Interviewer: The surface our nanobody covers is a patch of helices and loops on the Fido domain of the human protein adenylyltransferase FICD.

The target sequence is: VTISDVLEIHRRVLGYVDPVEAGRFRTTQVLVGHHIPPHPQDVEKQMQEFVQWLNSEEAMNLHPVEFAALAHYKLVYIHPFIDGNGRTSRLLMNLILMQAGYPPITIRKEQRSDYYHVLEAANEGDVRPFIRFIAK

The starting nanobody is: QVQLQESGGGLVQPGGSLRLSCAASGFTFSSYYMSWVRQAPGEGREWVSTITGNGGTTYYADSVKGRFTIARDNVKNTLYLLMDSLKSDDTAVYYCARLGKGPFDGQYWGQGTQVTVSS

Structure prediction before any mutation:
Amino acid sequence: VTISDVLEIHRRVLGYVDPVEAGRFRTTQVLVGHHIPPHPQDVEKQMQEFVQWLNSEEAMNLHPVEFAALAHYKLVYIHPFIDGNGRTSRLLMNLILMQAGYPPITIRKEQRSDYYHVLEAANEGDVRPFIRFIAK
Amino acid sequence: QVQLQESGGGLVQPGGSLRLSCAASGFTFSSYYMSWVRQAPGEGREWVSTITGNGGTTYYADSVKGRFTIARDNVKNTLYLLMDSLKSDDTAVYYCARLGKGPFDGQYWGQGTQVTVSS
């Protein structure tokens, strides 16, 4: 997996909606609830570190559900795009699940509040509720 | 245990100045980016400013650029926000935040300090 692969996923998510921003890292500082994502000047570095982790021995030794959940969380934490971060992260998570022989996960409308709550807990340092949420 | 405690808020007239402080403990202060974020009554949070660990680079929201200065003292483990030319739009609770170094390094927030700009 490369940065180009992640950008291509994002282009497919956002390309018809915002062709200017599709496949490009954000240039503005944003807030996501209580989360302050990396400053735009640090986004590329953190994305390089993320991709290195995706291909690492550490990641390959994880249970596939845990690997998929952590990949999703790490990407939304960095929040590299102005829009489409959630959809891109969910697509990446589901690709990892399917490659390991698991069915893809859909986050239903009634689960959205719990989904955001467990992401906030992960931003505060406890990713375990998010992993459990993904594990179904 | 990470602790952040803001102080220095108060009531000030338009055009006035204030200096906010944030005392940090429980972590290696000089290793972390620090931010100020504010929240006006009935509104969402607004990022104000960020400073790198060594203080070498600072970033500002357009709304405060030229009026506010972020600074840090890594000997005293204290973050500052120097606010000049205050406007009524600057009225908010101001929060000090420690940014994480990555996804599993938590972000921590202080309790906030109230700044009121009123004629």

How should we read the outcomes?

Designer: Every structure and binding outcome here is a computer prediction, not a measurement. Numbering runs sequentially along each chain, without an antibody scheme. Each mutant is compared with the parent sequence, the best design so far.

Interviewer: What does glycine 100 to histidine do, in the nanobody's CDR3 loop?

Designer: The starting nanobody has no reliable placement on the target, so none of its residues has contacts I can name. This mutant ranks lower and is also unplaced, leaving the reason unclear.

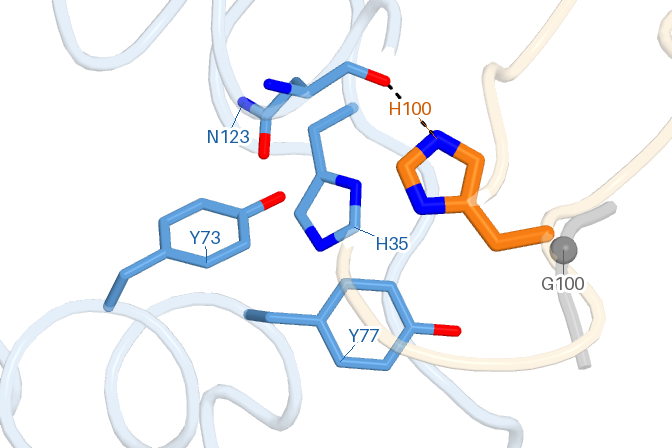
Glycine 100 to histidine, with the old residue gray, the new one orange, and target His35, Tyr73, Tyr77 and Asn123 blue. Throughout, dashed lines are the polar contacts of just the one model drawn; the text follows the consensus of the predictions, so the two can differ.

Interviewer: And its neighbor, leucine 99 to isoleucine?

Designer: Predicted binding is about the same, so leucine stays. Ile99 rests against target Ile36, and the two similar hydrophobic side chains may simply be interchangeable.

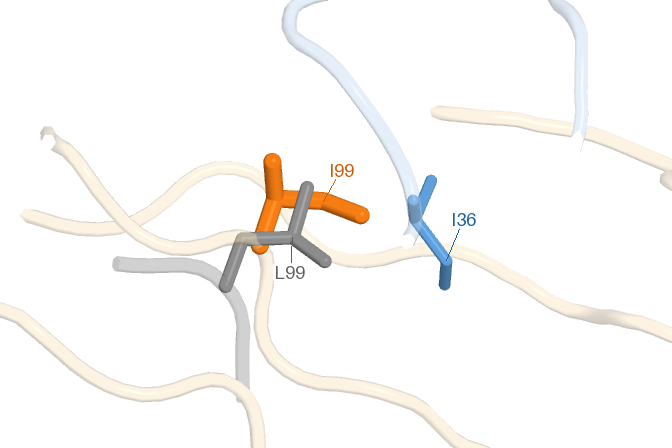
Leucine 99 to isoleucine, with target Ile36.

Interviewer: What about glycine 102 to valine with aspartate 105 to methionine, both in CDR3?

Designer: The calculation disfavors the pair. Without a dependable bound structure, I can't blame either mutation.

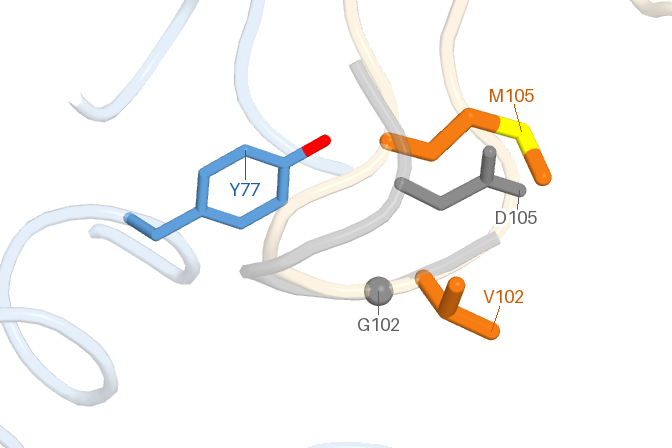
Glycine 102 to valine and aspartate 105 to methionine, with target Tyr77.

Interviewer: Tyrosine 33 to asparagine in CDR1, with phenylalanine 104 to lysine in CDR3?

Designer: That probably ranks lower. Aromatic rings give way to polar groups, but the placement is too uncertain to say whether that matters.

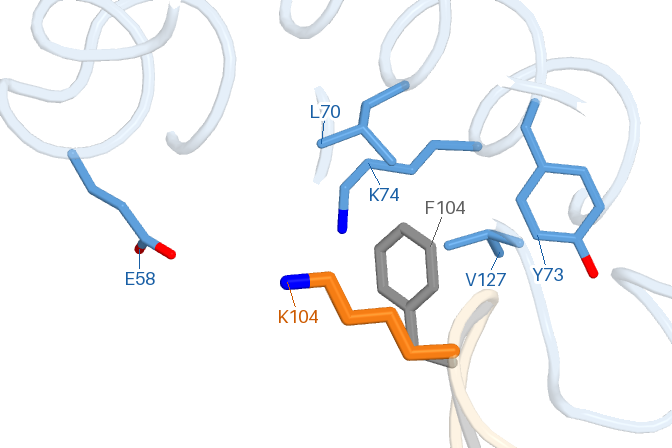
Phenylalanine 104 to lysine, with target Leu70, Lys74 and Val127.

Interviewer: Tyrosine 33 to serine, with glycine 102 to alanine?

Designer: It comes out roughly level and isn't kept. There is still no settled interface to interpret.

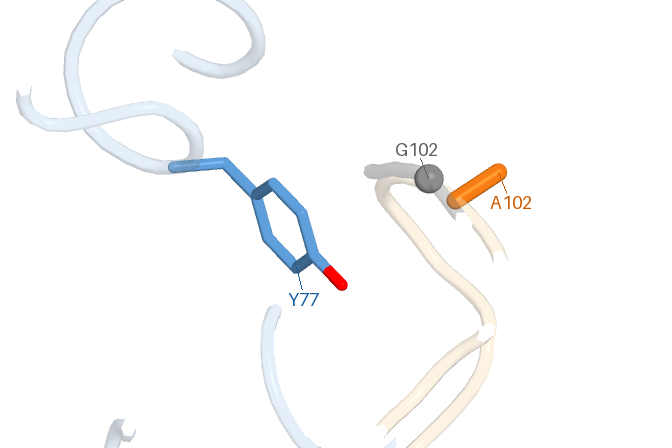
Glycine 102 to alanine, with target Tyr77.

Interviewer: How about proline 103 to tryptophan and glutamine 107 to aspartate, in CDR3?

Designer: The ranking hardly moves, and the parent sequence stays. The added bulk and charge leave the docking unresolved.

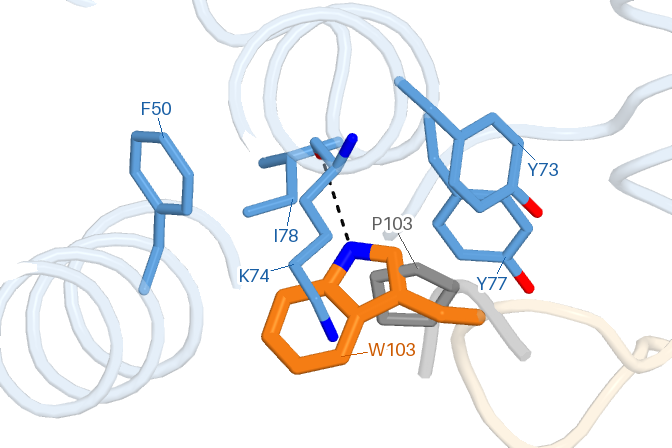
Proline 103 to tryptophan, with target Tyr73, Lys74 and Tyr77.

Interviewer: And leucine 99 to phenylalanine?

Designer: It probably comes out behind in the prediction. The ring might fit less easily than leucine or isoleucine, though no trustworthy contacts show that.

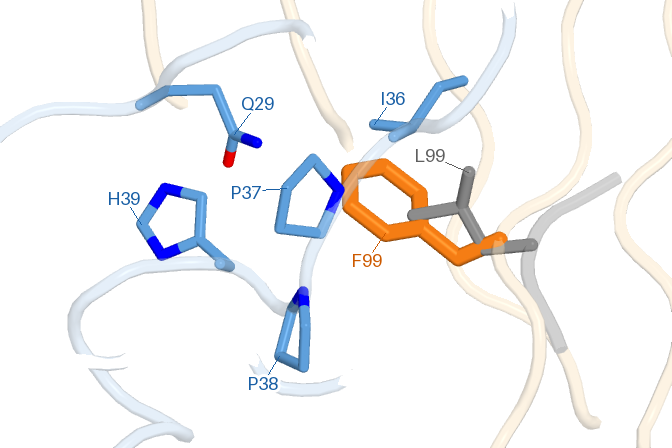
Leucine 99 to phenylalanine, with target Gln29, Ile36 and His39.

Interviewer: What happens with glycine 100 to arginine?

Designer: Predicted binding is far stronger, and this becomes the parent sequence. The nanobody now has a defined placement. Arg100 hydrogen-bonds to target His35, Tyr73 and Asn123, and lies against His35, Tyr77 and Asn123. Its long side chain and hydrogen-donating tip likely bridge these aromatic and polar groups, a reach that glycine and histidine lack.

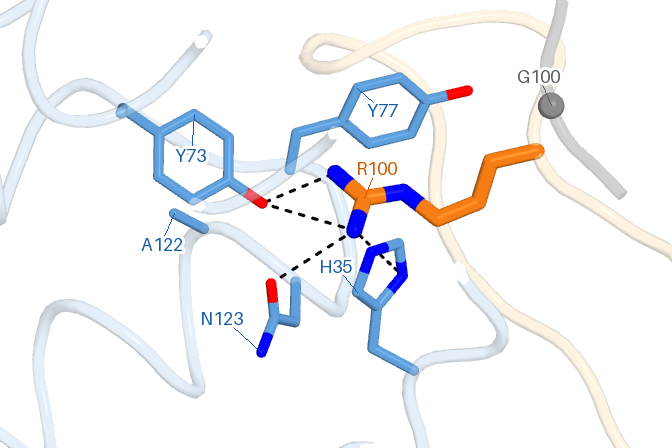
Glycine 100 to arginine, with target His35, Tyr73, Tyr77 and Asn123.

Interviewer: In CDR2, what about asparagine 54 to aspartate with tyrosine 59 to threonine?

Designer: Asn54 has no consistent target contact, while Tyr59 leans on target His39. The mutant ranks higher, and both mutations carry forward. Asp54 also lacks a steady partner, but Thr59 hydrogen-bonds to His39. The nanobody's Tyr33 now settles against target His39 and Asp42, hydrogen-bonding to the latter. The smaller threonine may make room for it, though this pair alone can't assign credit.

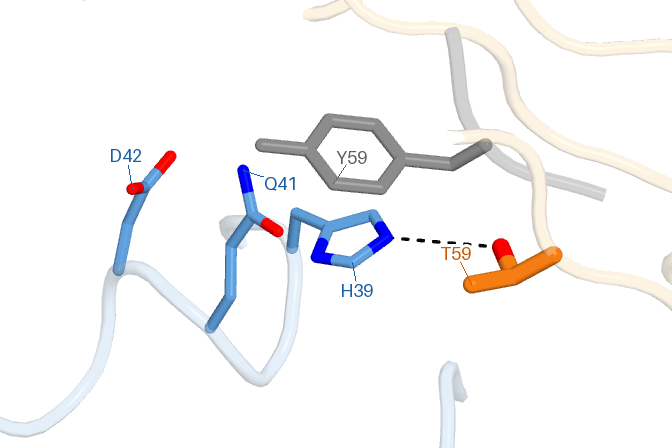
Tyrosine 59 to threonine, with target His39, Gln41 and Asp42.

Interviewer: Glutamine 107 to valine?

Designer: Gln107 touches target Ile36 and hydrogen-bonds to its backbone. The mutant is predicted to bind more weakly. Val107 contacts target His34 and Asn123, the nanobody's Thr57 gains a hydrogen bond to target Gln41, and its Pro103 loses contact with target Lys74. Valine's side chain cannot hydrogen-bond, which plausibly costs it beside this polar loop.

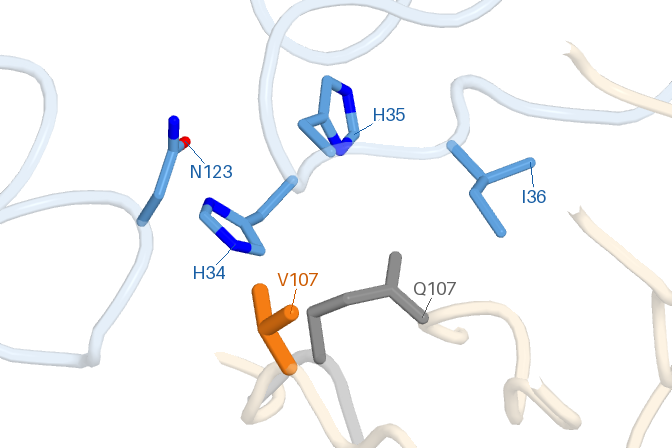
Glutamine 107 to valine, with target His34, Ile36 and Asn123.

Interviewer: What if we revert arginine 100 to glycine?

Designer: Arg100 links target His35, Tyr73, Tyr77 and Asn123. The reversion ranks far lower. Glycine only grazes Tyr77, and the nanobody's Pro103 and Phe104 lose hold of target Tyr73 and Leu70, respectively. New hydrogen bonds to target Gln41 and Gln46 don't compensate. Arginine seems both to grip the target and to position the rest of CDR3.

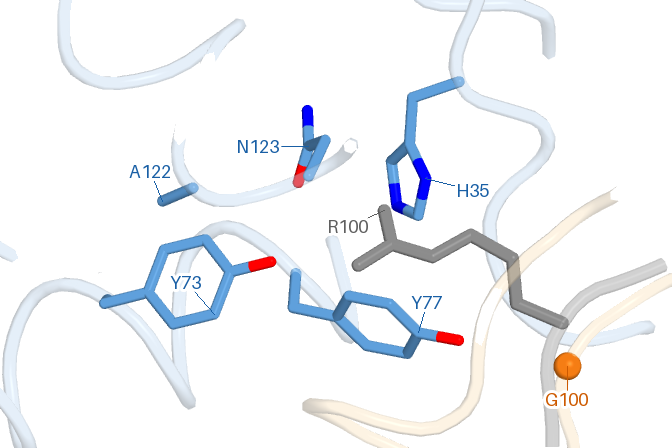
Arginine 100 to glycine, with target His35, Tyr73, Tyr77 and Asn123.

Interviewer: And glutamine 107 to asparagine?

Designer: The parent sequence still has Gln107 bonded to the backbone of target Ile36. Asparagine comes out ahead in the prediction and is kept. It hydrogen-bonds to the backbone and side chain of target His34, and to Glu124, which it also packs against. The nanobody's Arg100 gains a bond to the backbone of target Ala122. The shorter amide apparently fits these polar partners better.

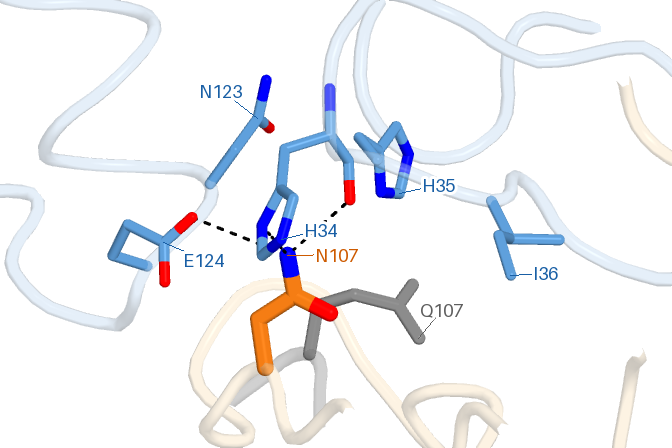
Glutamine 107 to asparagine, with target His34, Ile36 and Glu124.

Interviewer: Threonine 59 to histidine, together with glycine 106 to histidine in CDR3?

Designer: In the current parent sequence, Thr59 just brushes target His39, and Gly106 skims target Glu124. The calculation strongly disfavors this mutant. His59 hydrogen-bonds to target His39 and Gln41, and His106 meets target Glu124 and Gly125, but the nanobody's Tyr33 loses His39 and Asp42. That loss may outweigh the gains, though either mutation could be responsible.

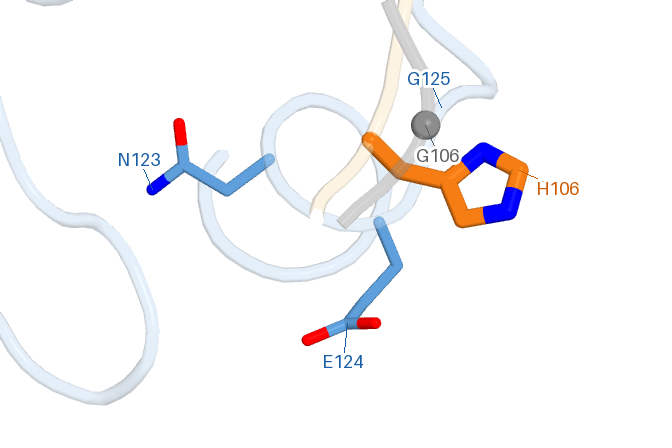
Glycine 106 to histidine, with target Asn123, Glu124 and Gly125.

Interviewer: What does glycine 102 to isoleucine do?

Designer: Gly102 hydrogen-bonds through its backbone to target Tyr77. Predicted binding is far weaker with isoleucine, and the placement becomes uncertain. The loop may have no room for a branched side chain. That fits the earlier valine mutant falling behind and the alanine mutant staying level, although each carried another mutation.

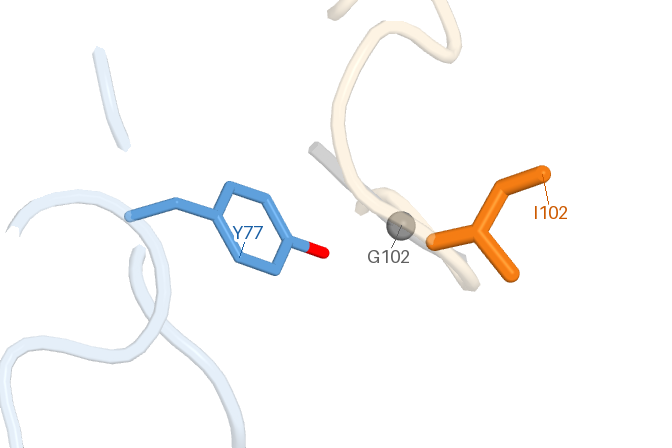
Glycine 102 to isoleucine, with target Tyr77.

Interviewer: And threonine 59 to tyrosine, by itself?

Designer: Thr59 has only that light contact with target His39. Restoring tyrosine ranks far lower. The ring sits against target His39 and Gln41, hydrogen-bonding to Gln41, and the framework gains contacts with target Leu31 and Gly33. Yet the nanobody's Tyr33 again loses His39 and Asp42. This isolates position 59 and suggests that threonine's value lies in leaving Tyr33 room.

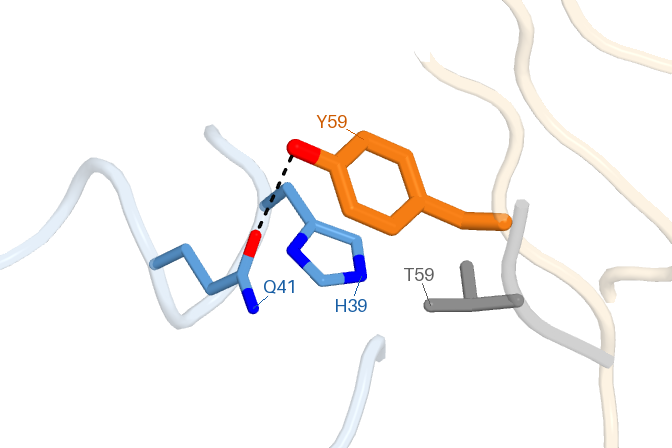
Threonine 59 to tyrosine, with target His39 and Gln41.

Interviewer: What about phenylalanine 104 to histidine?

Designer: Phe104 nestles against target Leu70, Lys74 and Val127. The prediction is essentially unchanged, so phenylalanine stays. His104 only skims target Lys74, Gly125 and Val127, while the nanobody's Pro103 loses its backbone bond to target Tyr73 and its contact with Lys74. The contacts don't explain why this costs so little.

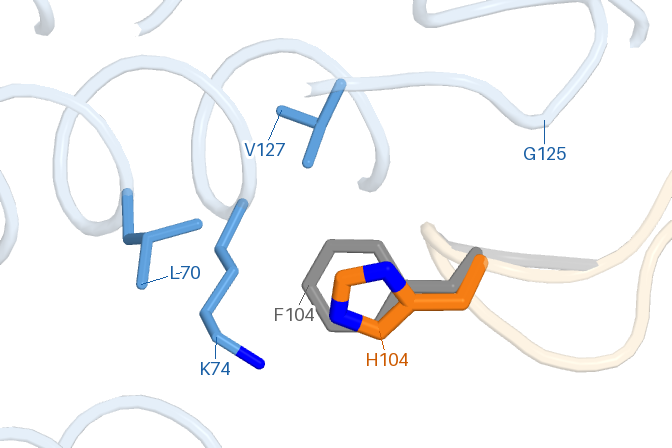
Phenylalanine 104 to histidine, with target Leu70, Lys74, Gly125 and Val127.

Interviewer: Which design ranks highest overall?

Designer: The one carrying Asp54, Thr59, Arg100 and Asn107. It is predicted to bind far more tightly than the start, with a confidently modelled interface.

Its sequence is: QVQLQESGGGLVQPGGSLRLSCAASGFTFSSYYMSWVRQAPGEGREWVSTITGDGGTTTYADSVKGRFTIARDNVKNTLYLLMDSLKSDDTAVYYCARLRKGPFDGNYWGQGTQVTVSS

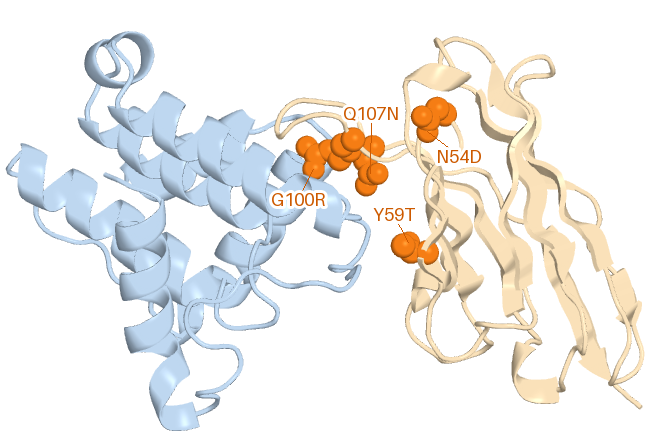
The whole final complex, with the target pale blue, the nanobody pale orange, and side chains that differ from the start as orange spheres.

Interviewer: So what does this target want from a binder?

Designer: The predictions favor a CDR3 anchored by arginine at 100, reaching among target His35, Tyr73, Tyr77 and Asn123, with a short amide at 107 for target His34 and Glu124. Between them, Gly102 and Pro103 offer backbone hydrogen bonds to the target's tyrosines. Position 104 accepts phenylalanine or histidine, and an aliphatic residue at 99 suits target Ile36, which framework Trp109 also covers.

Outside CDR3, they favor a small residue such as threonine at 59, apparently so that the nanobody's Tyr33 can reach target His39, Gln41 and Asp42. Asp54 has no demonstrated benefit of its own. They disfavor glycine or histidine at 100, branched bulk at 102, valine at 107 and a large ring at 59, even when that ring makes new contacts.